Mutating a nanobody against a bacterial universal stress protein

The target is a bacterial universal stress protein: MKILVAIDQSGYSQKALECAVAKALSEKAELFIVSVNEQLYEYAEFAVGVDIEDKFTTMAHEIVDKAVAYAKGKGVAAHGELLKSHSAAGTVIDFAKDKGVDLIVVGSRGRGAIERFLLGSVATKIVTHATCSVLVVR

The starting nanobody (VHH), numbered sequentially along its chain: EVQLLESGGGEVQPGGSLRLSCAASGFTFSDYQMHWYRQAPGKQREWVSTIESYGDTYYAESVKGRFTISRDNAKNTLYLQMSSLRAEDTAVYYCARDRKYYGYPDVWGQGTLVTVKP

All structures here, and all effects of mutations on binding, are computed rather than measured.

The first candidate is Y101N, in the binder's CDR3. The tyrosine lies against target L83, D94, F95 and D98, hydrogen bonds to D98, and pairs its backbone with that of target K84. Predicted affinity decreases sharply. The mutant cannot be placed on the target with confidence, which suggests that a small amide is no substitute for this broad ring.

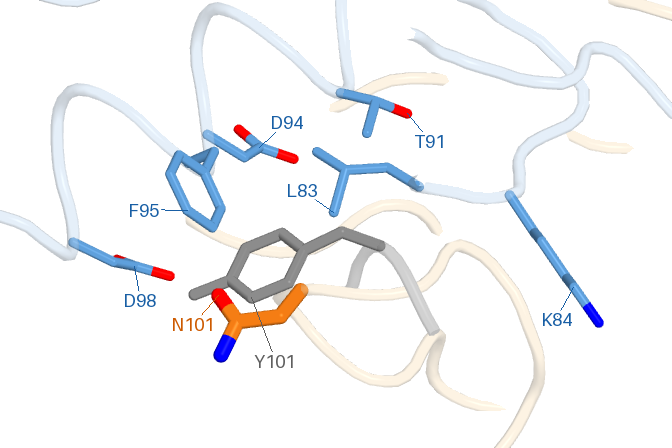
Y101N laid onto the earlier design's pose, with the old side chain in gray, the new one in orange, and target L83, K84, T91, D94, F95 and D98 in blue. Here and below, any dashes link polar atoms that lie close in one sampled model; the text follows the consensus of the predictions, so the two can differ.

Again from the starting design, Y54T replaces a CDR2 tyrosine that covers target G90, I93 and H129 and hydrogen bonds to the G90 backbone. This candidate scores far below the start. It too has no reliable pose, but threonine is probably too short to span those residues.

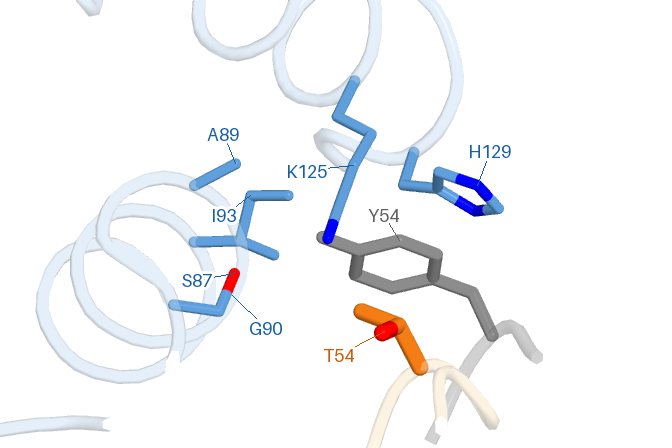
Y54T beside target G90, I93, K125 and H129.

E52D shortens an acidic CDR2 side chain by one methylene. The glutamate hydrogen bonds to target S87 and sits near another carboxylate, target D94. Predicted affinity increases greatly, and this becomes the best design so far. Aspartate keeps the hydrogen bond, rests against S87 and is no longer close to D94, so relief of charge repulsion is a likely reason. Nearby, binder Q33 gains hydrogen bonds to target S85 and T91, and binder Y54 gains one to D94, although binder Y101 loses its packing against target D98.

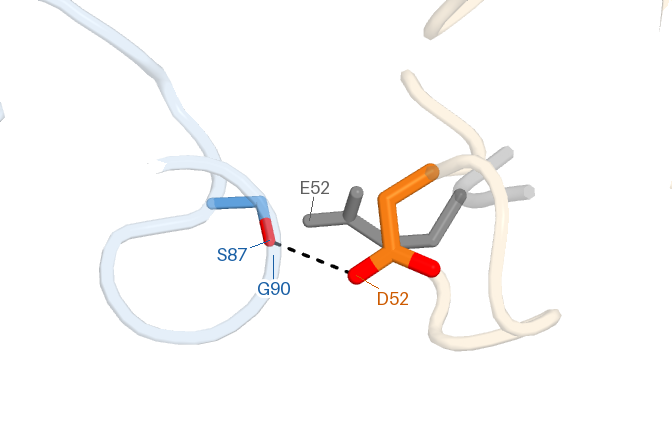
E52D with target S87 and G90.

With E52D carried forward, Y104S removes a CDR3 ring that touched target A44, A47 and V48 in the starting model but has no consistent partner in this one. The result is a poorer predicted binder. Serine only grazes target Y41 and E45, while binder E46 loses contact with target Y43 and binder Y101 loses a hydrogen bond to the backbone of target F95. Direct contacts explain little here; the ring may help hold the loop in shape.

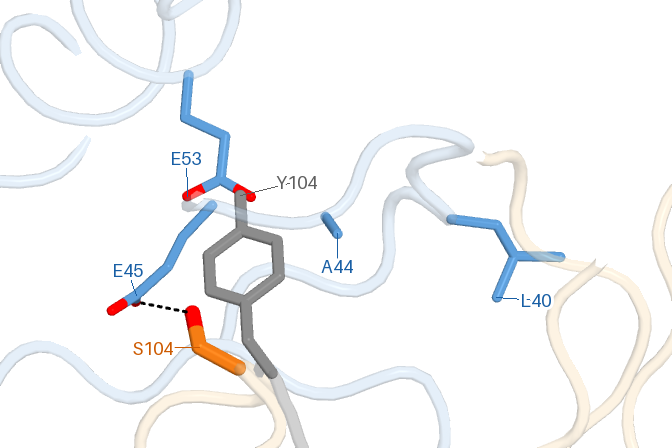
Y104S with target L40, A44, E45 and E53.

Y101R puts a positive charge into CDR3 of the E52D design. Here the tyrosine lies across target L83, T91, D94 and F95, and hydrogen bonds to D98 and to the backbones of K84, D94 and F95. The mutation is predicted to be severely damaging. Arginine keeps the contacts with L83, F95 and K84 and forms a salt bridge with D98, but it gives up T91, D94 and the bonds to the helix backbone, and comes close to the like charge of target K99. The salt bridge apparently cannot repay those costs.

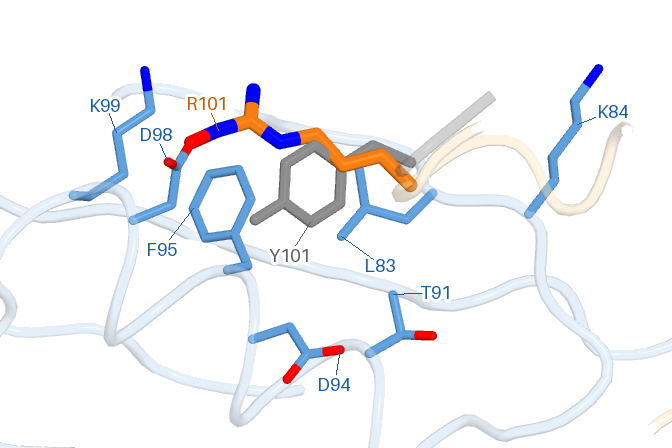
Y101R among target L83, K84, T91, D94, F95, D98 and K99.

In CDR1, Q33F exchanges the glutamine that hydrogen bonds to target S85 and T91 for a nonpolar ring. This candidate scores above the E52D design, making Q33F+E52D the best design so far. The hydrogen bonds are gone, and the phenyl ring lies on target G90, T91 and D94. A glycine leaves the surface of a helix open, and covering that patch with a flat ring is plausibly worth more than polar bonds that compete with water.

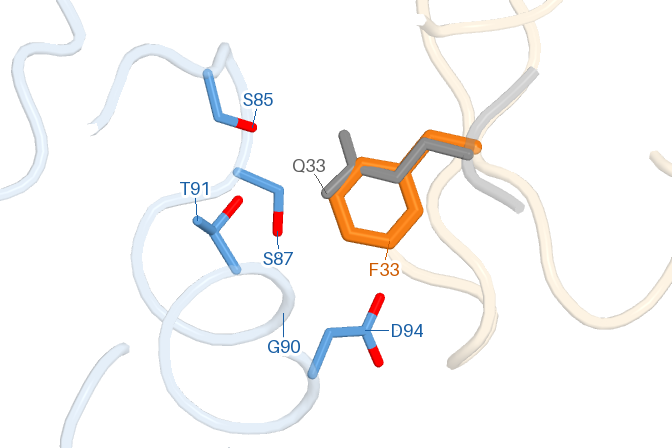
Q33F with target S85, S87, G90, T91 and D94.

On this double mutant, G103Q adds a side chain to a CDR3 glycine whose backbone hydrogen bonds to that of target K84. It is a much poorer predicted binder. Glutamine preserves that bond and touches target L40, K84 and S85, and binder Y58 gains a hydrogen bond to target K125. However, binder Y101 loses its contact with target T91 and its bond to the F95 backbone. The added bulk may nudge the loop and unseat that tyrosine.

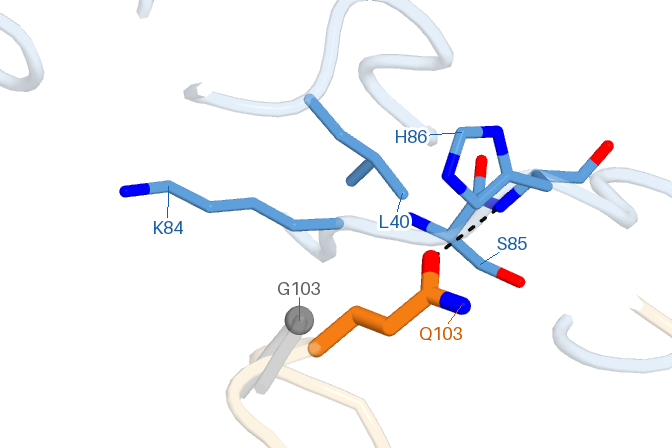
G103Q next to target L40, K84, S85 and H86.

Y101N now returns on the Q33F+E52D background, where the tyrosine still spans target L83, T91, D94 and F95 and bonds to D98 and the target backbone. The candidate scores far below the best design so far. This time there is a pose to inspect: asparagine hydrogen bonds to D94 and, through its backbone, to T91, but the ring's packing and the pairing with target K84 disappear. Binder F33 also loses D94, and binder D56 loses its salt bridge to target K125. New contacts from binder Y58 and Y102 seem unable to compensate.

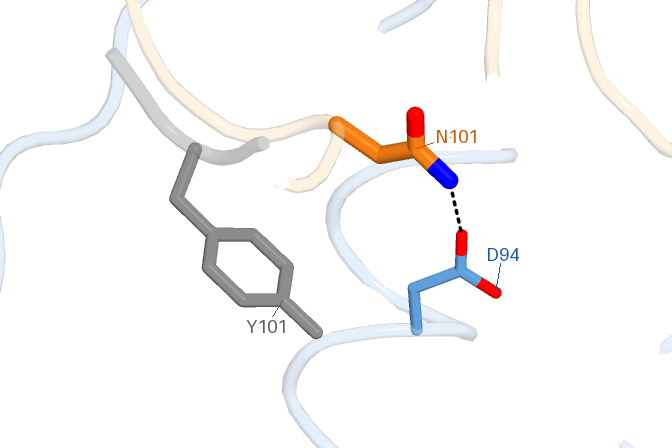
Y101N near target D94, with the earlier binder laid onto the new pose.

D52S removes the charge from the CDR2 aspartate, which in the current model forms a salt bridge with target K125 as well as touching and hydrogen bonding to S87. Predicted affinity decreases steeply, and no dependable pose emerges. Taken with the glutamate result, this suggests that the site favors a negative charge on a short side chain, able to meet K125 while staying clear of target D94.

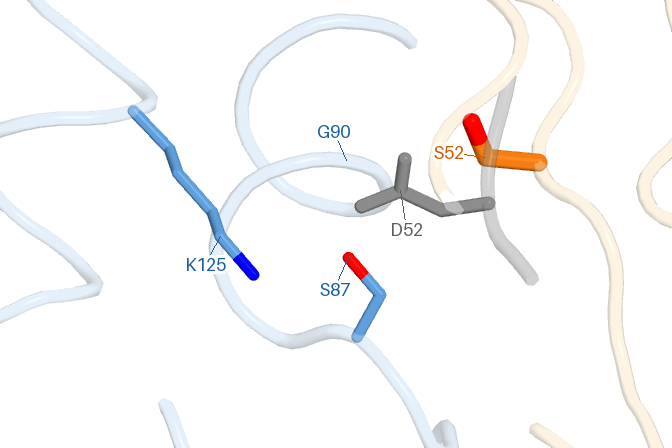
D52S with target S87, G90 and K125.

Y58H changes a CDR2 tyrosine that leans on target H86 and S87 and hydrogen bonds to the latter. The mutation is predicted to be tolerated, with no clear gain, and is not kept. Histidine makes the same contacts, so either polar ring appears to suit this target loop.

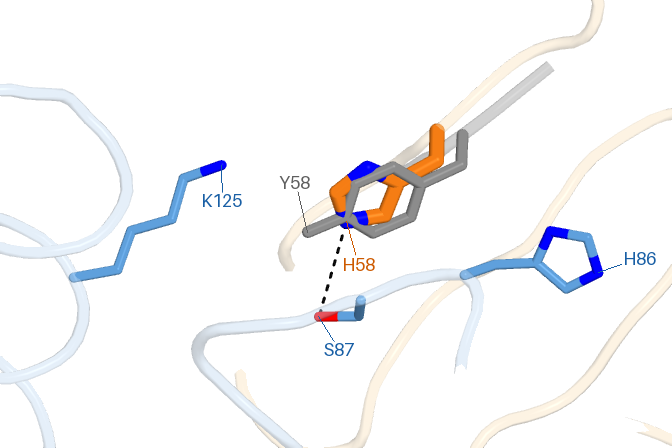
Y58H beside target H86, S87 and K125.

Y101Q puts a longer amide than asparagine in place of the CDR3 tyrosine that bridges target L83 and K84 and the helix from T91 to D98. It scores below the best design so far. Glutamine retains only the hydrogen bond to D98, and the losses elsewhere include the salt bridge from binder D56 to target K125. The missing ring is again the likely cause, though the contacts do not explain why glutamine costs less than arginine.

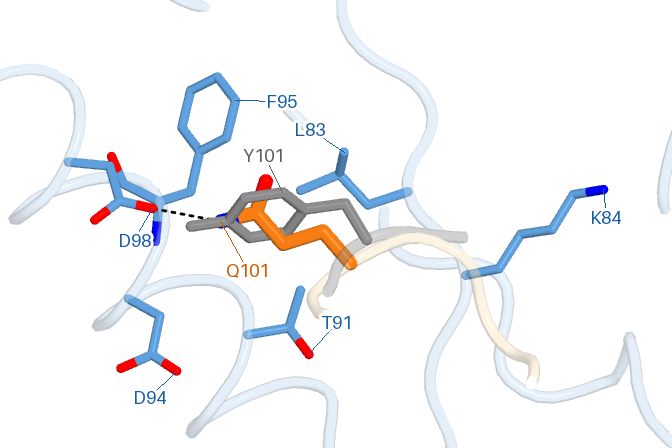
Y101Q among target L83, K84, T91, D94, F95 and D98.

F33H makes the CDR1 ring on target G90, T91 and D94 smaller and more polar. This is predicted to be highly damaging. Histidine still touches G90 and hydrogen bonds to D94, but it leaves T91 and the binder shifts on the target. Binder K100 and Y101 gain contacts with target D98, while framework Q44 comes away from target Y43 and E45, and framework R45 loses its backbone bond to target A44. As with glutamine at this position, hydrogen bonding seems a poor trade for nonpolar coverage.

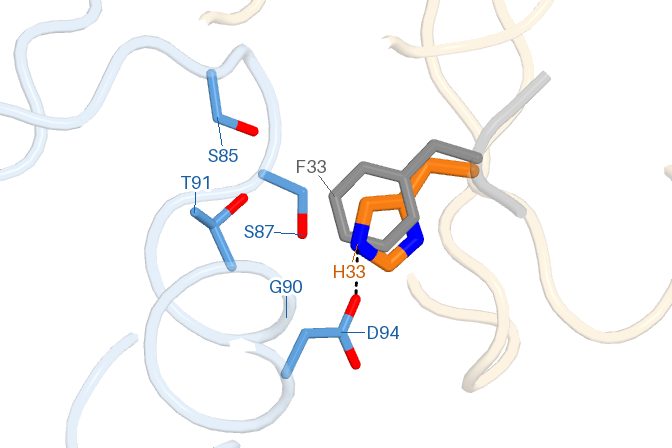
F33H with target S85, S87, G90, T91 and D94.

D56Y replaces the CDR2 aspartate that lies against target K125 and forms a salt bridge with it. Predicted affinity is essentially unchanged, and aspartate stays. Tyrosine contacts both K125 and target H129 and hydrogen bonds to the histidine, while binder Y58 picks up a bond to K125. These gains may roughly balance the loss of the salt bridge and of some packing around target E45 and A47.

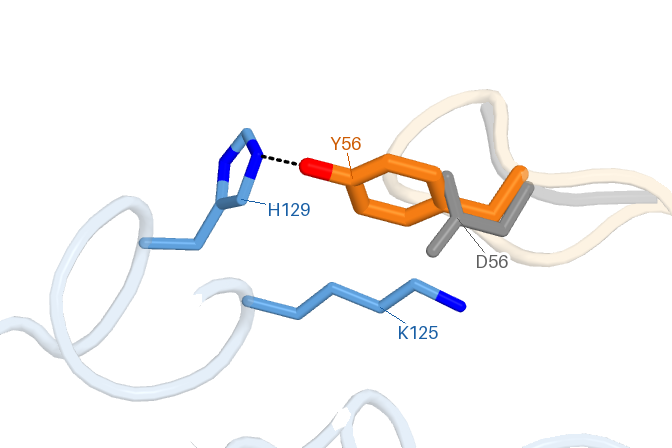
D56Y alongside target K125 and H129.

Y102F takes the hydroxyl off a CDR3 tyrosine that only brushes target K84. The candidate scores about level with the best design so far and is not carried forward. Phenylalanine makes the same glancing contact, so the hydroxyl probably contributes little.

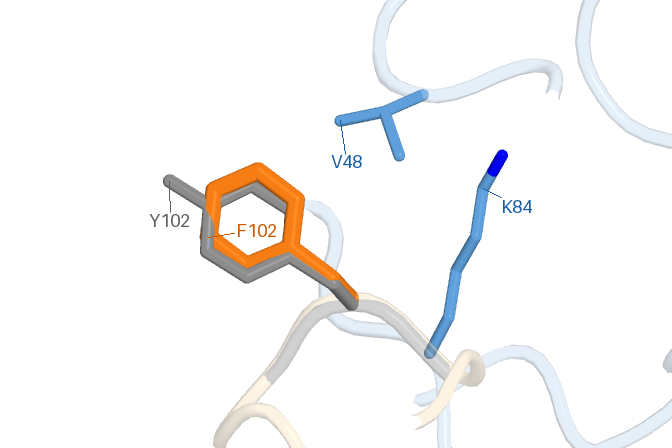
Y102F with target V48 and K84.

T50N swaps one small polar residue for another in CDR2, where threonine touches target H86. The mutation is predicted to be tolerated but brings no advantage, so threonine remains. Asparagine meets H86 as well, which fits the neutral result.

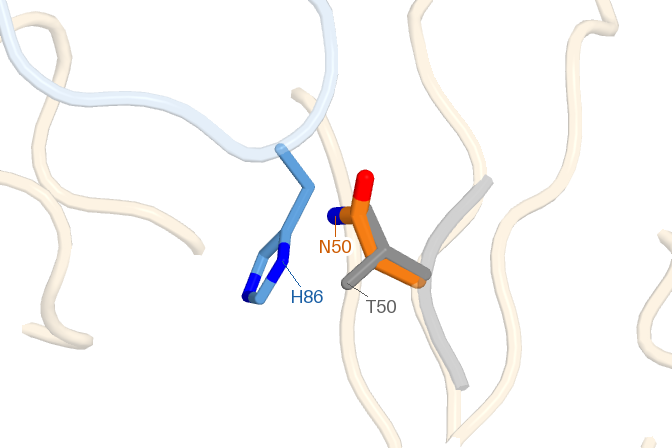
T50N next to target H86.

G103P puts a rigid residue in place of the CDR3 glycine that pairs with the backbone of target K84. Predicted affinity decreases. Proline contacts target L40 and K84, but the backbone hydrogen bond is lost, and framework W108 separates from target A44. Since glutamine kept that bond and fared worse still, the common explanation is more likely that the loop needs glycine's small size or conformational freedom.

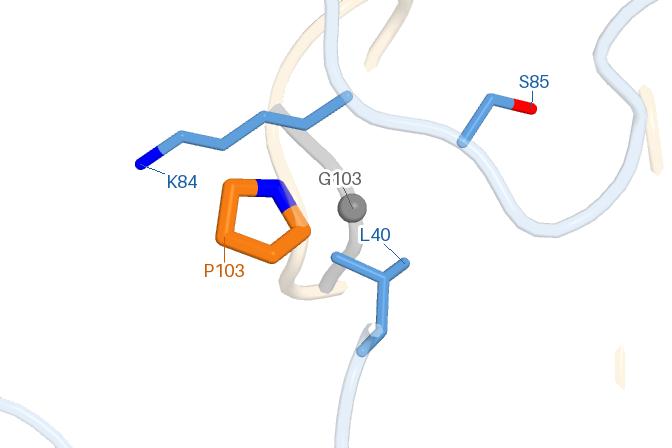
G103P with target L40, K84 and S85.

The best design overall is Q33F+E52D, a far better predicted binder than the start, with a confidently modelled interface: EVQLLESGGGEVQPGGSLRLSCAASGFTFSDYFMHWYRQAPGKQREWVSTIDSYGDTYYAESVKGRFTISRDNAKNTLYLQMSSLRAEDTAVYYCARDRKYYGYPDVWGQGTLVTVKP

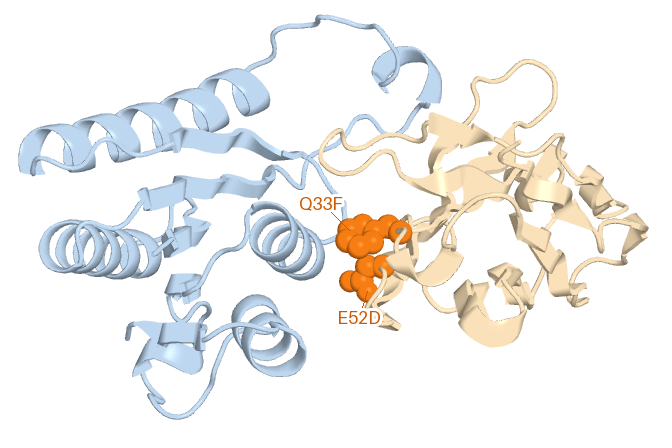
The final complex, with the target in pale blue, the binder in pale orange, and the mutated side chains F33 and D52 as orange spheres.

The predictions favor a binder that covers the target helix from G90 to D98 with aromatic rings. Binder Y101 links that helix to the target strand at L83 and K84, binder Y54 reaches from it to target K125 and H129, and a nonpolar F33 lies over target G90 and T91. Beside them, binder position 52 does best with aspartate, which engages target S87 and K125 without crowding D94. In CDR3, glycine is favored at 103 and tyrosine at 104. Framework Y37, Q44 to W47 and W108 hold the target segment from E42 to F46 in the model, although no mutation tests them.

There is more freedom at binder positions 50, 56, 58 and 102, where the replacements tried preserve or exchange contacts with little predicted effect. The changes to avoid, by these predictions, are trading the central rings for polar or charged side chains, even ones that add a hydrogen bond or salt bridge, lengthening or neutralizing the acid at 52, and putting bulk at 103.